The target is a Streptomyces protein of peptidase inhibitor family I36, possibly a single domain of it: MFRKIFVVAAAATLFGLATVPAQAASGPPSGAPCSVGSTSTICFAAYGDHIWVKDTKADGHAAVGLWVYSSDLATGHYCANATGAKGGWKDCNYNMRENVQIRFRSYSRAHADDNEHWVSGTASPLFYANTGG

The starting binder is an antibody Fv with a heavy and a light variable domain: VH: EVQLQQSGAELVRAGSSVKMSCKASGYTFTSYYMNWVKQRPGQGLEWIGYIRPKSGYTKYNEKFKGKTTLTVDKSSSTAYMQLRSLTSEDSAVYFCARGLTHLAGGLNDYWGQGTTLTVSS VL: DISMTQGTSSLSARLGDRVTISCRASQDISNFLNWYQQKPDGTVSLLIYYANDLQSGVPSRFSGSGSGTDYSLTISTLEQEDIATYFCQQAYTDSGTFGGGTKLEIK

Predicted structure:
Amino acid sequence: MFRKIFVVAAAATLFGLATVPAQAASGPPSGAPCSVGSTSTICFAAYGDHIWVKDTKADGHAAVGLWVYSSDLATGHYCANATGAKGGWKDCNYNMRENVQIRFRSYSRAHADDNEHWVSGTASPLFYANTGG
Amino acid sequence: EVQLQQSGAELVRAGSSVKMSCKASGYTFTSYYMNWVKQRPGQGLEWIGYIRPKSGYTKYNEKFKGKTTLTVDKSSSTAYMQLRSLTSEDSAVYFCARGLTHLAGGLNDYWGQGTTLTVSS
Amino acid sequence: DISMTQGTSSLSARLGDRVTISCRASQDISNFLNWYQQKPDGTVSLLIYYANDLQSGVPSRFSGSGSGTDYSLTISTLEQEDIATYFCQQAYTDSGTFGGGTKLEIK
């Protein structure tokens, strides 16, 4: 099951009578590999190419999940969760290339609107995963 | 191929300033950090600071704040380091090194050839 | 601030020897550890990143190991071109602190 903020679940033809609010899953699926840092957590769900990011410290810094293709280390892909330590998981859905390796980690963002700049010492361990076929 | 070509050796008087350059080629200049590293004769490597060419953001080793200014010219793919109020302690080889922080935090995968600075009294 | 200690400032070894160079961090750096080679002419190049990942083009006789605070660079069979100074670098922070270096000489 994919999750989109504006996607209506099973009630697709009821527009004009009621709106169905966007729903997010409460967290990554069971068994998804997760990298746990001191201030954030990132998980990768291969089904549907989802990156999940949680801010785990109330420090005023957004949590950012970063992933790259192992074949292209210079091109970062970022999932920012600015909802704070009590805001739960952010689900970022990507269209990744199939059957390739990615690497991922999370960190605290040092400056608003600059996902590439992290607070020193907050990076989670670098994890590897294969995308699905 | 990635190349970092640094400016030539400098012989300068104590108390003056110097500005050295690092010209990048073979990659997208704004996609990587540029680090600067000091090496005194017979000594180890000491991180000075970095600049992010995309935004102009700089971070300095506390030891070098006030001594050093890092800048870039995006149109020429060139990074600059200015050192001011030179003393004999500033006599060293200075390297620029490309930074890729996404994966390994501070990874310096390509280095310039170094610029030798000699400060005379 | 994270300090990096290379306990040996110079090593002598013979061609064909197995050589190990040590590096210790003042705190756990979670394998965010790089190794660099500086040739006698001053040229610096990356050998190993993330503790044990070999940079493209680096001979397979080089390897990295370790975890937490203790890391090592190993040259399985020393060759003449391996005469150099070897530096570790922590990459846990964006400040990139270097070790003091280990100069490797052939005897």

Numbering is sequential along each chain, and antibody residues are labelled heavy or light. The structures and effects described here come from a structural model, so they are plausible predictions that no experiment has checked.

The site combines strands and loops. At the start, heavy CDR-H3 lies against the target's hydrophobic Leu66, Val68, Leu73 and Ala74, and hydrogen bonds to its Tyr78 and the backbone-accepting partner Arg105. CDR-H2 meets a polar target loop bearing Asp114, Glu116 and His117, while the light chain covers target Ser120, Gly121, Leu126 and Tyr128. Each variant is made from, and compared with, the best design so far, called the incumbent.

## Variant 1

With heavy A104L and light S30T, the antibody is predicted to bind more tightly. In CDR-H3, heavy Ala104 grazes target Arg105, whereas the longer leucine grazes target Leu126. Light position 30, in CDR-L1, makes no lasting contact as either residue. These contacts do little to explain the gain, but both mutations are carried forward.

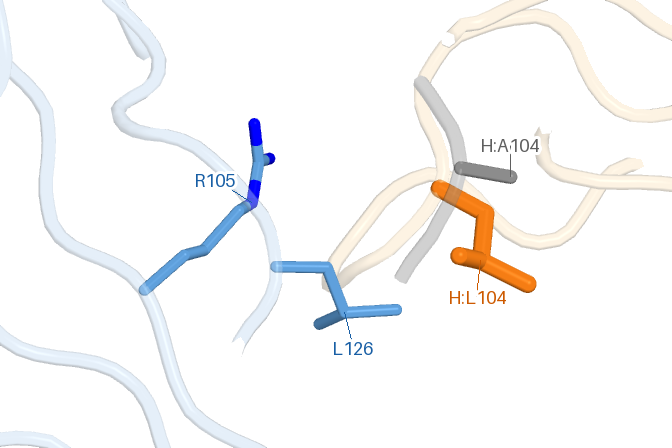
Heavy A104L near target Arg105 and Leu126, with the old side chain gray, the new one orange and target residues blue. Dashes in these pictures mark polar contacts in a single prediction; the text goes by what most predictions agree on, which may be fewer bonds.

## Variant 2

Heavy Y57R, L100P and G106L together raise predicted affinity. In CDR-H2, heavy Arg57 keeps the tyrosine's packing on target His117, adds a hydrogen bond to it and forms a salt bridge with target Asp114. A positive charge plausibly suits this acidic loop. Heavy Pro100 rests on target Ala74, which the leucine only brushed, and heavy position 106 remains out of steady contact.

The pose shifts, moving heavy Leu103 from target Leu66 and Leu126 onto Tyr107 and Trp118. No single mutation can be credited, and all three enter the incumbent.

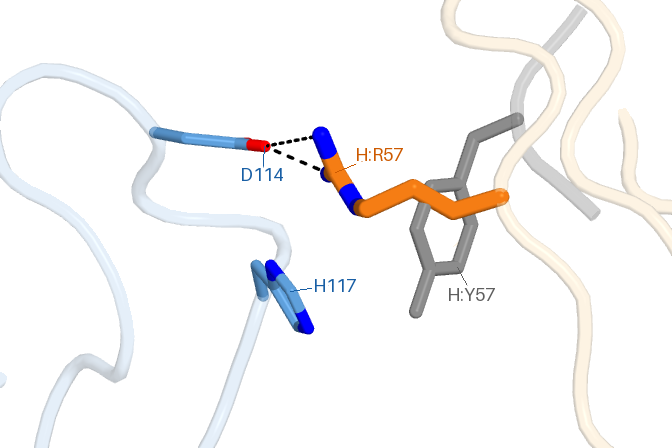
Heavy Y57R with target Asp114 and His117.

## Variant 3

Combining heavy P100K with light T30M gives much weaker predicted binding. Heavy Lys100 only skims target Ala74 and Glu116, although light Met30 now packs on target Pro125. The pose moves, and heavy Arg57 lets go of target His117. A flexible, charged lysine may be a poor substitute for proline's compact ring. The incumbent stays.

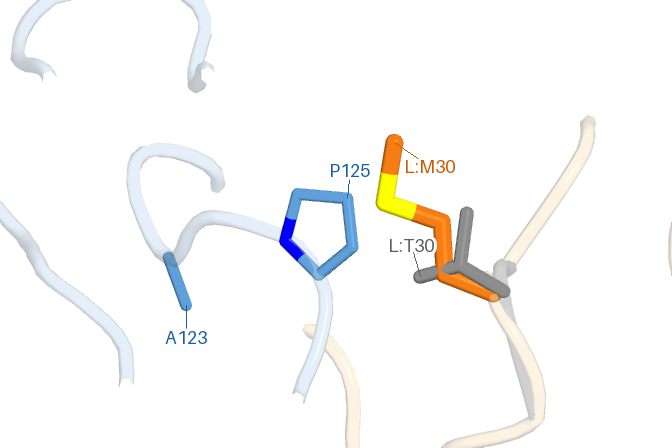
Light T30M near target Ala123 and Pro125, with the old binder laid onto the new pose.

## Variant 4

Heavy T101D with light Y50F is predicted to bind far more tightly. Heavy Thr101 hydrogen bonds to target Glu116; the aspartate gives this up and just reaches target Tyr78. In CDR-L2, light Phe50 keeps the tyrosine's packing on target Leu73, Arg103 and Leu126, so the hydroxyl seems dispensable.

Elsewhere, heavy Lys54 gains a salt bridge to target Glu116, heavy Arg52 settles on target Trp118, and heavy Pro100 adds target Leu73. The benefit may lie in these indirect changes. This variant becomes the incumbent.

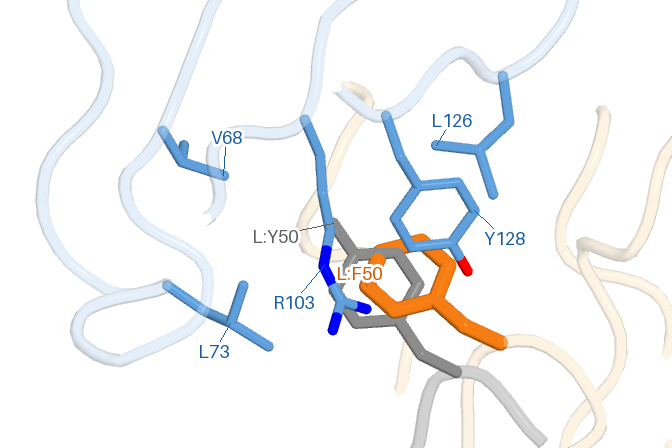
Light Y50F among target Val68, Leu73, Arg103, Leu126 and Tyr128.

## Variant 5

Predicted affinity falls sharply with heavy L103F, light D53N and light Y92V. In the incumbent, heavy Leu103 packs on target Tyr107 and Trp118, light Asp53 pairs with target Arg103, and light Tyr92 lies on target Pro125. The mutations add bulk, remove a charge and remove a ring, respectively. The model cannot place this variant reliably, so the cause is uncertain.

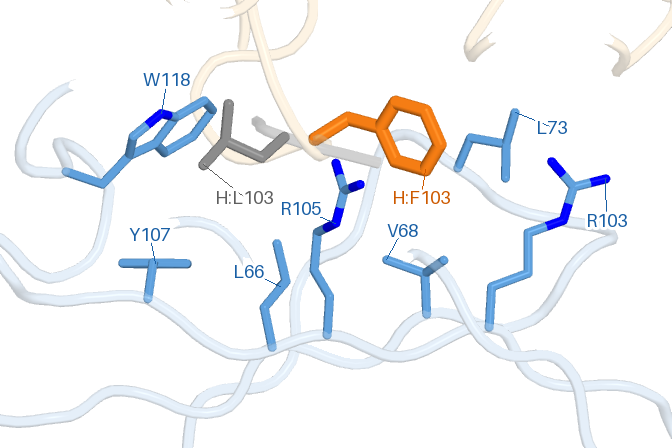
Heavy L103F with target residues including Arg105, Tyr107 and Trp118.

## Variant 6

Heavy P100I plus light D53Q is predicted to bind much worse, with no dependable pose. Isoleucine is hydrophobic enough for target Leu73 and Ala74 but lacks proline's backbone constraint. Neutral glutamine cannot retain the salt bridge to target Arg103. Either loss could matter.

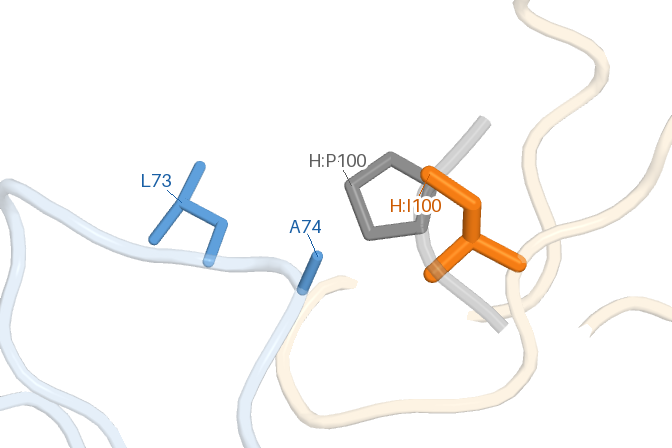
Heavy P100I beside target Leu73 and Ala74.

## Variant 7

The variant carrying heavy L103F, light F32L and light Y49L is predicted to bind far more weakly. Heavy Phe103 keeps target Trp118 but loses Tyr107 and the backbone hydrogen bond to Arg105. Light Leu32 holds target Leu126 without reaching Arg105, and light Leu49, in the framework, hardly meets target Leu73. Leucine apparently covers less than the light-chain rings it replaces.

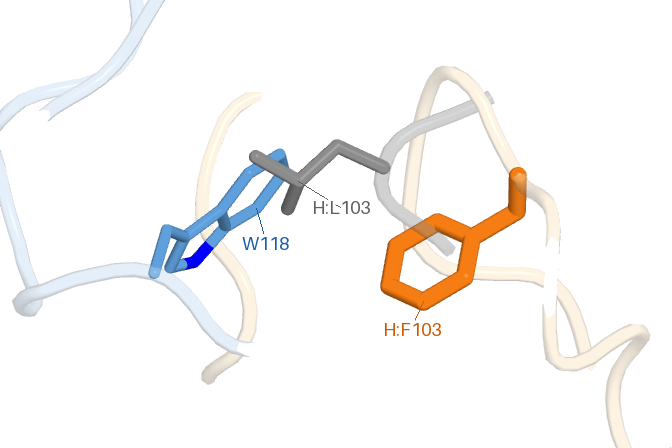
Heavy L103F at target Trp118, with the old binder laid onto the new pose.

## Variant 8

Heavy Y50A and light D53W lower predicted affinity greatly. Heavy Ala50 loses the tyrosine's slight contact with target Trp118, and heavy Arg52 also leaves that ring. Light Trp53 only brushes target Arg103, suggesting that bulk cannot stand in for the aspartate's charge.

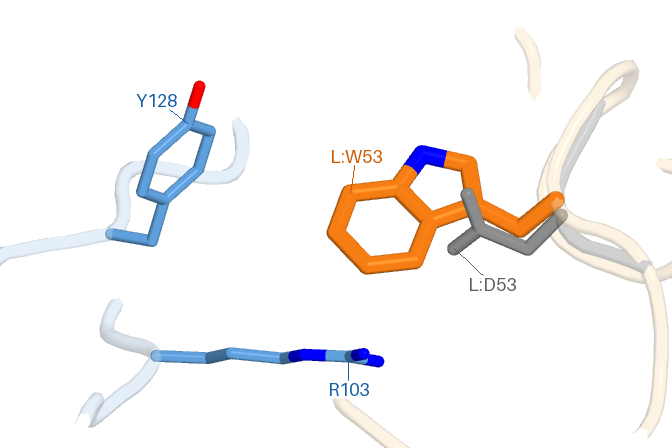
Light D53W near target Arg103 and Tyr128, with the old binder laid onto the new pose.

## Variant 9

With heavy Y32W and light Y49F, predicted binding is weaker. In CDR-H1, heavy Trp32 packs more fully on target Ala74, and light Phe49 still covers target Leu73. The cost may be indirect: heavy Arg52 trades target Trp118 for a salt bridge with Glu116, and heavy Asp101 comes close to that same negative charge.

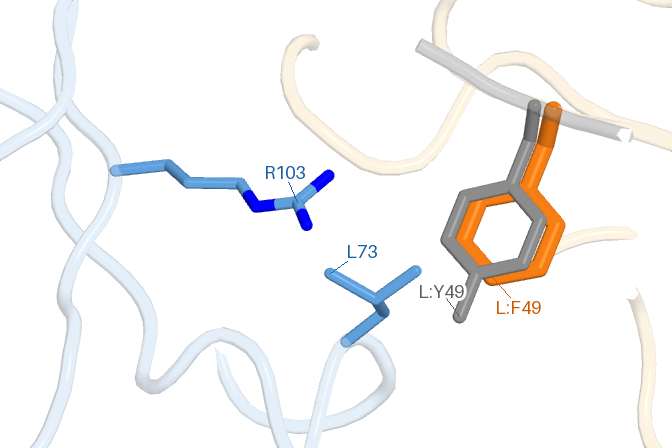
Light Y49F with target Leu73 and Arg103.

## Variant 10

Pairing heavy P100S with light D94N makes predicted binding much worse. Serine offers little nonpolar surface for target Leu73 and Ala74. In CDR-L3, light Asp94 packs on and hydrogen bonds to target Trp118, and asparagine may be a weaker acceptor. No trustworthy pose emerges to test either idea.

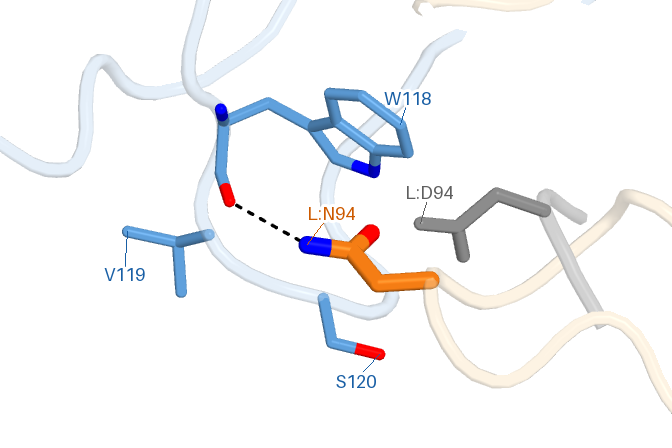
Light D94N near target Trp118, Val119 and Ser120.

## Variant 11

Heavy D101Y, light F50V and light A91Y bring a large fall in predicted affinity. Heavy Tyr101 packs on target Glu116, but heavy Arg52 loses its hydrogen bond to that residue's backbone. Light Val50 retains only target Leu126, probably being too short to span Leu73 and Arg103. Light Tyr91 loses the alanine's faint contact with target Arg105.

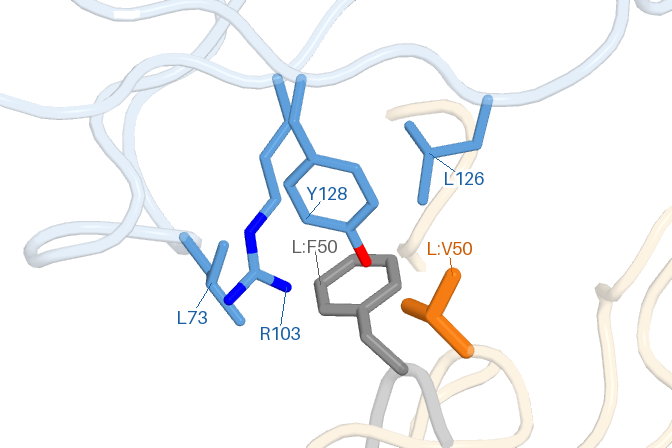
Light F50V with target Leu73, Arg103, Leu126 and Tyr128.

## Variant 12

With heavy R52Y and L103V, the antibody is predicted to bind far worse, and its placement is unresolved. Tyrosine removes the charge of heavy Arg52, which bonds to the target Glu116 backbone and lies on Trp118. The shorter valine may not reach target Tyr107 and Trp118.

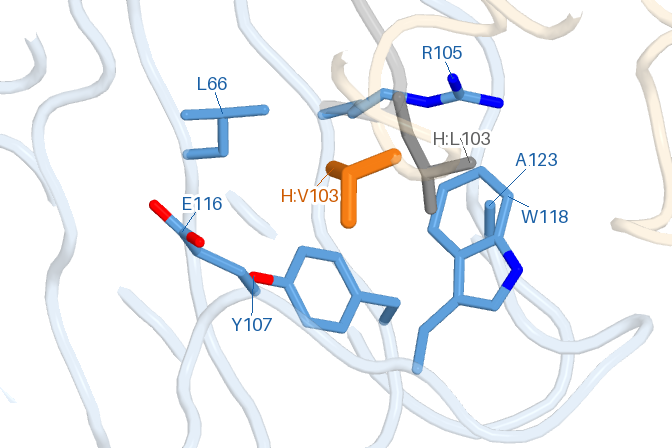
Heavy L103V with target residues including Arg105, Tyr107 and Trp118.

## Variant 13

Predicted affinity drops steeply on introducing heavy Y32F, heavy L106F and light T30L. Heavy Phe32 gains packing on target Ala74, while heavy Phe106 loses a marginal contact with target Arg105. In the incumbent, light Thr30 packs on target Pro125 and hydrogen bonds to the Leu126 backbone; leucine, lacking a hydroxyl, merely grazes target Ala123. Heavy Lys54 also loses its salt bridge.

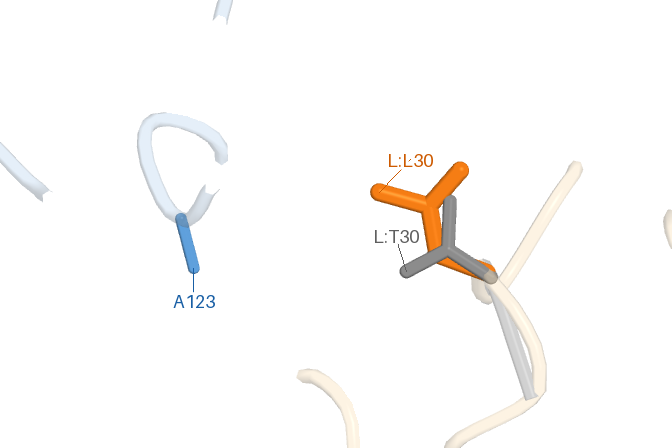
Light T30L near target Ala123, with the old binder laid onto the new pose.

## Variant 14

Heavy P100R, heavy L106V and light F50S are together predicted to bind much more weakly. Heavy Arg100 loses target Ala74 and only skims Leu73, and heavy Val106 makes no stable contact. Light Ser50 hydrogen bonds to target Arg103 but abandons the ring's packing. Polar side chains seem ill suited to this hydrophobic patch.

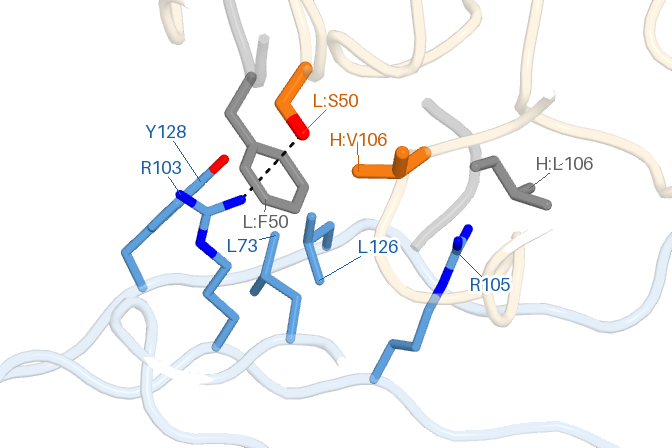
Light F50S and heavy L106V with target Leu73, Arg103, Arg105, Leu126 and Tyr128.

## The final design

Variant 4 is the best overall, with a confidently modelled interface and far higher predicted affinity than the start. It carries heavy Y57R, L100P, T101D, A104L and G106L, and light S30T and Y50F.

Its sequences are: VH: EVQLQQSGAELVRAGSSVKMSCKASGYTFTSYYMNWVKQRPGQGLEWIGYIRPKSGRTKYNEKFKGKTTLTVDKSSSTAYMQLRSLTSEDSAVYFCARGPDHLLGLLNDYWGQGTTLTVSS VL: DISMTQGTSSLSARLGDRVTISCRASQDITNFLNWYQQKPDGTVSLLIYFANDLQSGVPSRFSGSGSGTDYSLTISTLEQEDIATYFCQQAYTDSGTFGGGTKLEIK

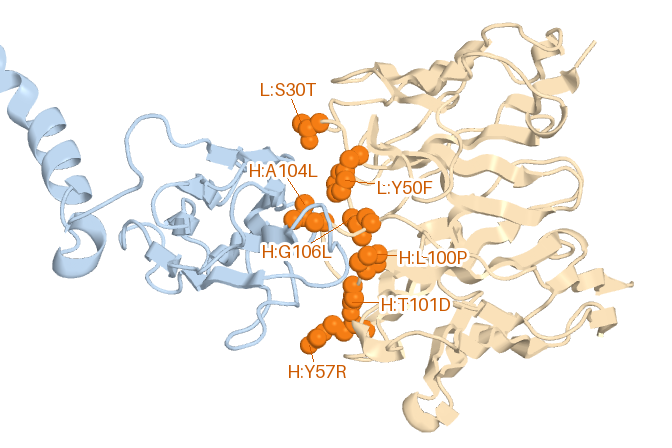
The final complex, with the target pale blue, the binder pale orange and side chains that differ from the start as orange spheres.

## What the target wants

The predictions favor a hydrophobic CDR-H3: heavy Pro100 on target Leu73 and Ala74, heavy Leu103 on target Tyr107 and Trp118, and heavy Leu104 along target residues 66 to 68, Phe104 and Arg105. Aromatic rings at light 32, 49 and 50 cover target Leu73, Arg103, Arg105 and Leu126.

Around this core, they favor complementary polar groups. Basic heavy Arg52, Lys54 and Arg57 engage the target loop from Asp114 to Trp118. Light Asp53 pairs with target Arg103, light Asp94 with target Trp118, and the small hydroxyl-bearing light Thr30 with the target Leu126 backbone.

The predictions argue against replacing heavy Pro100, resizing heavy Leu103, neutralizing light Asp53, shrinking the light-chain rings or loosening the CDR-H2 contacts. Because every variant combines mutations, each single-position preference remains an inference.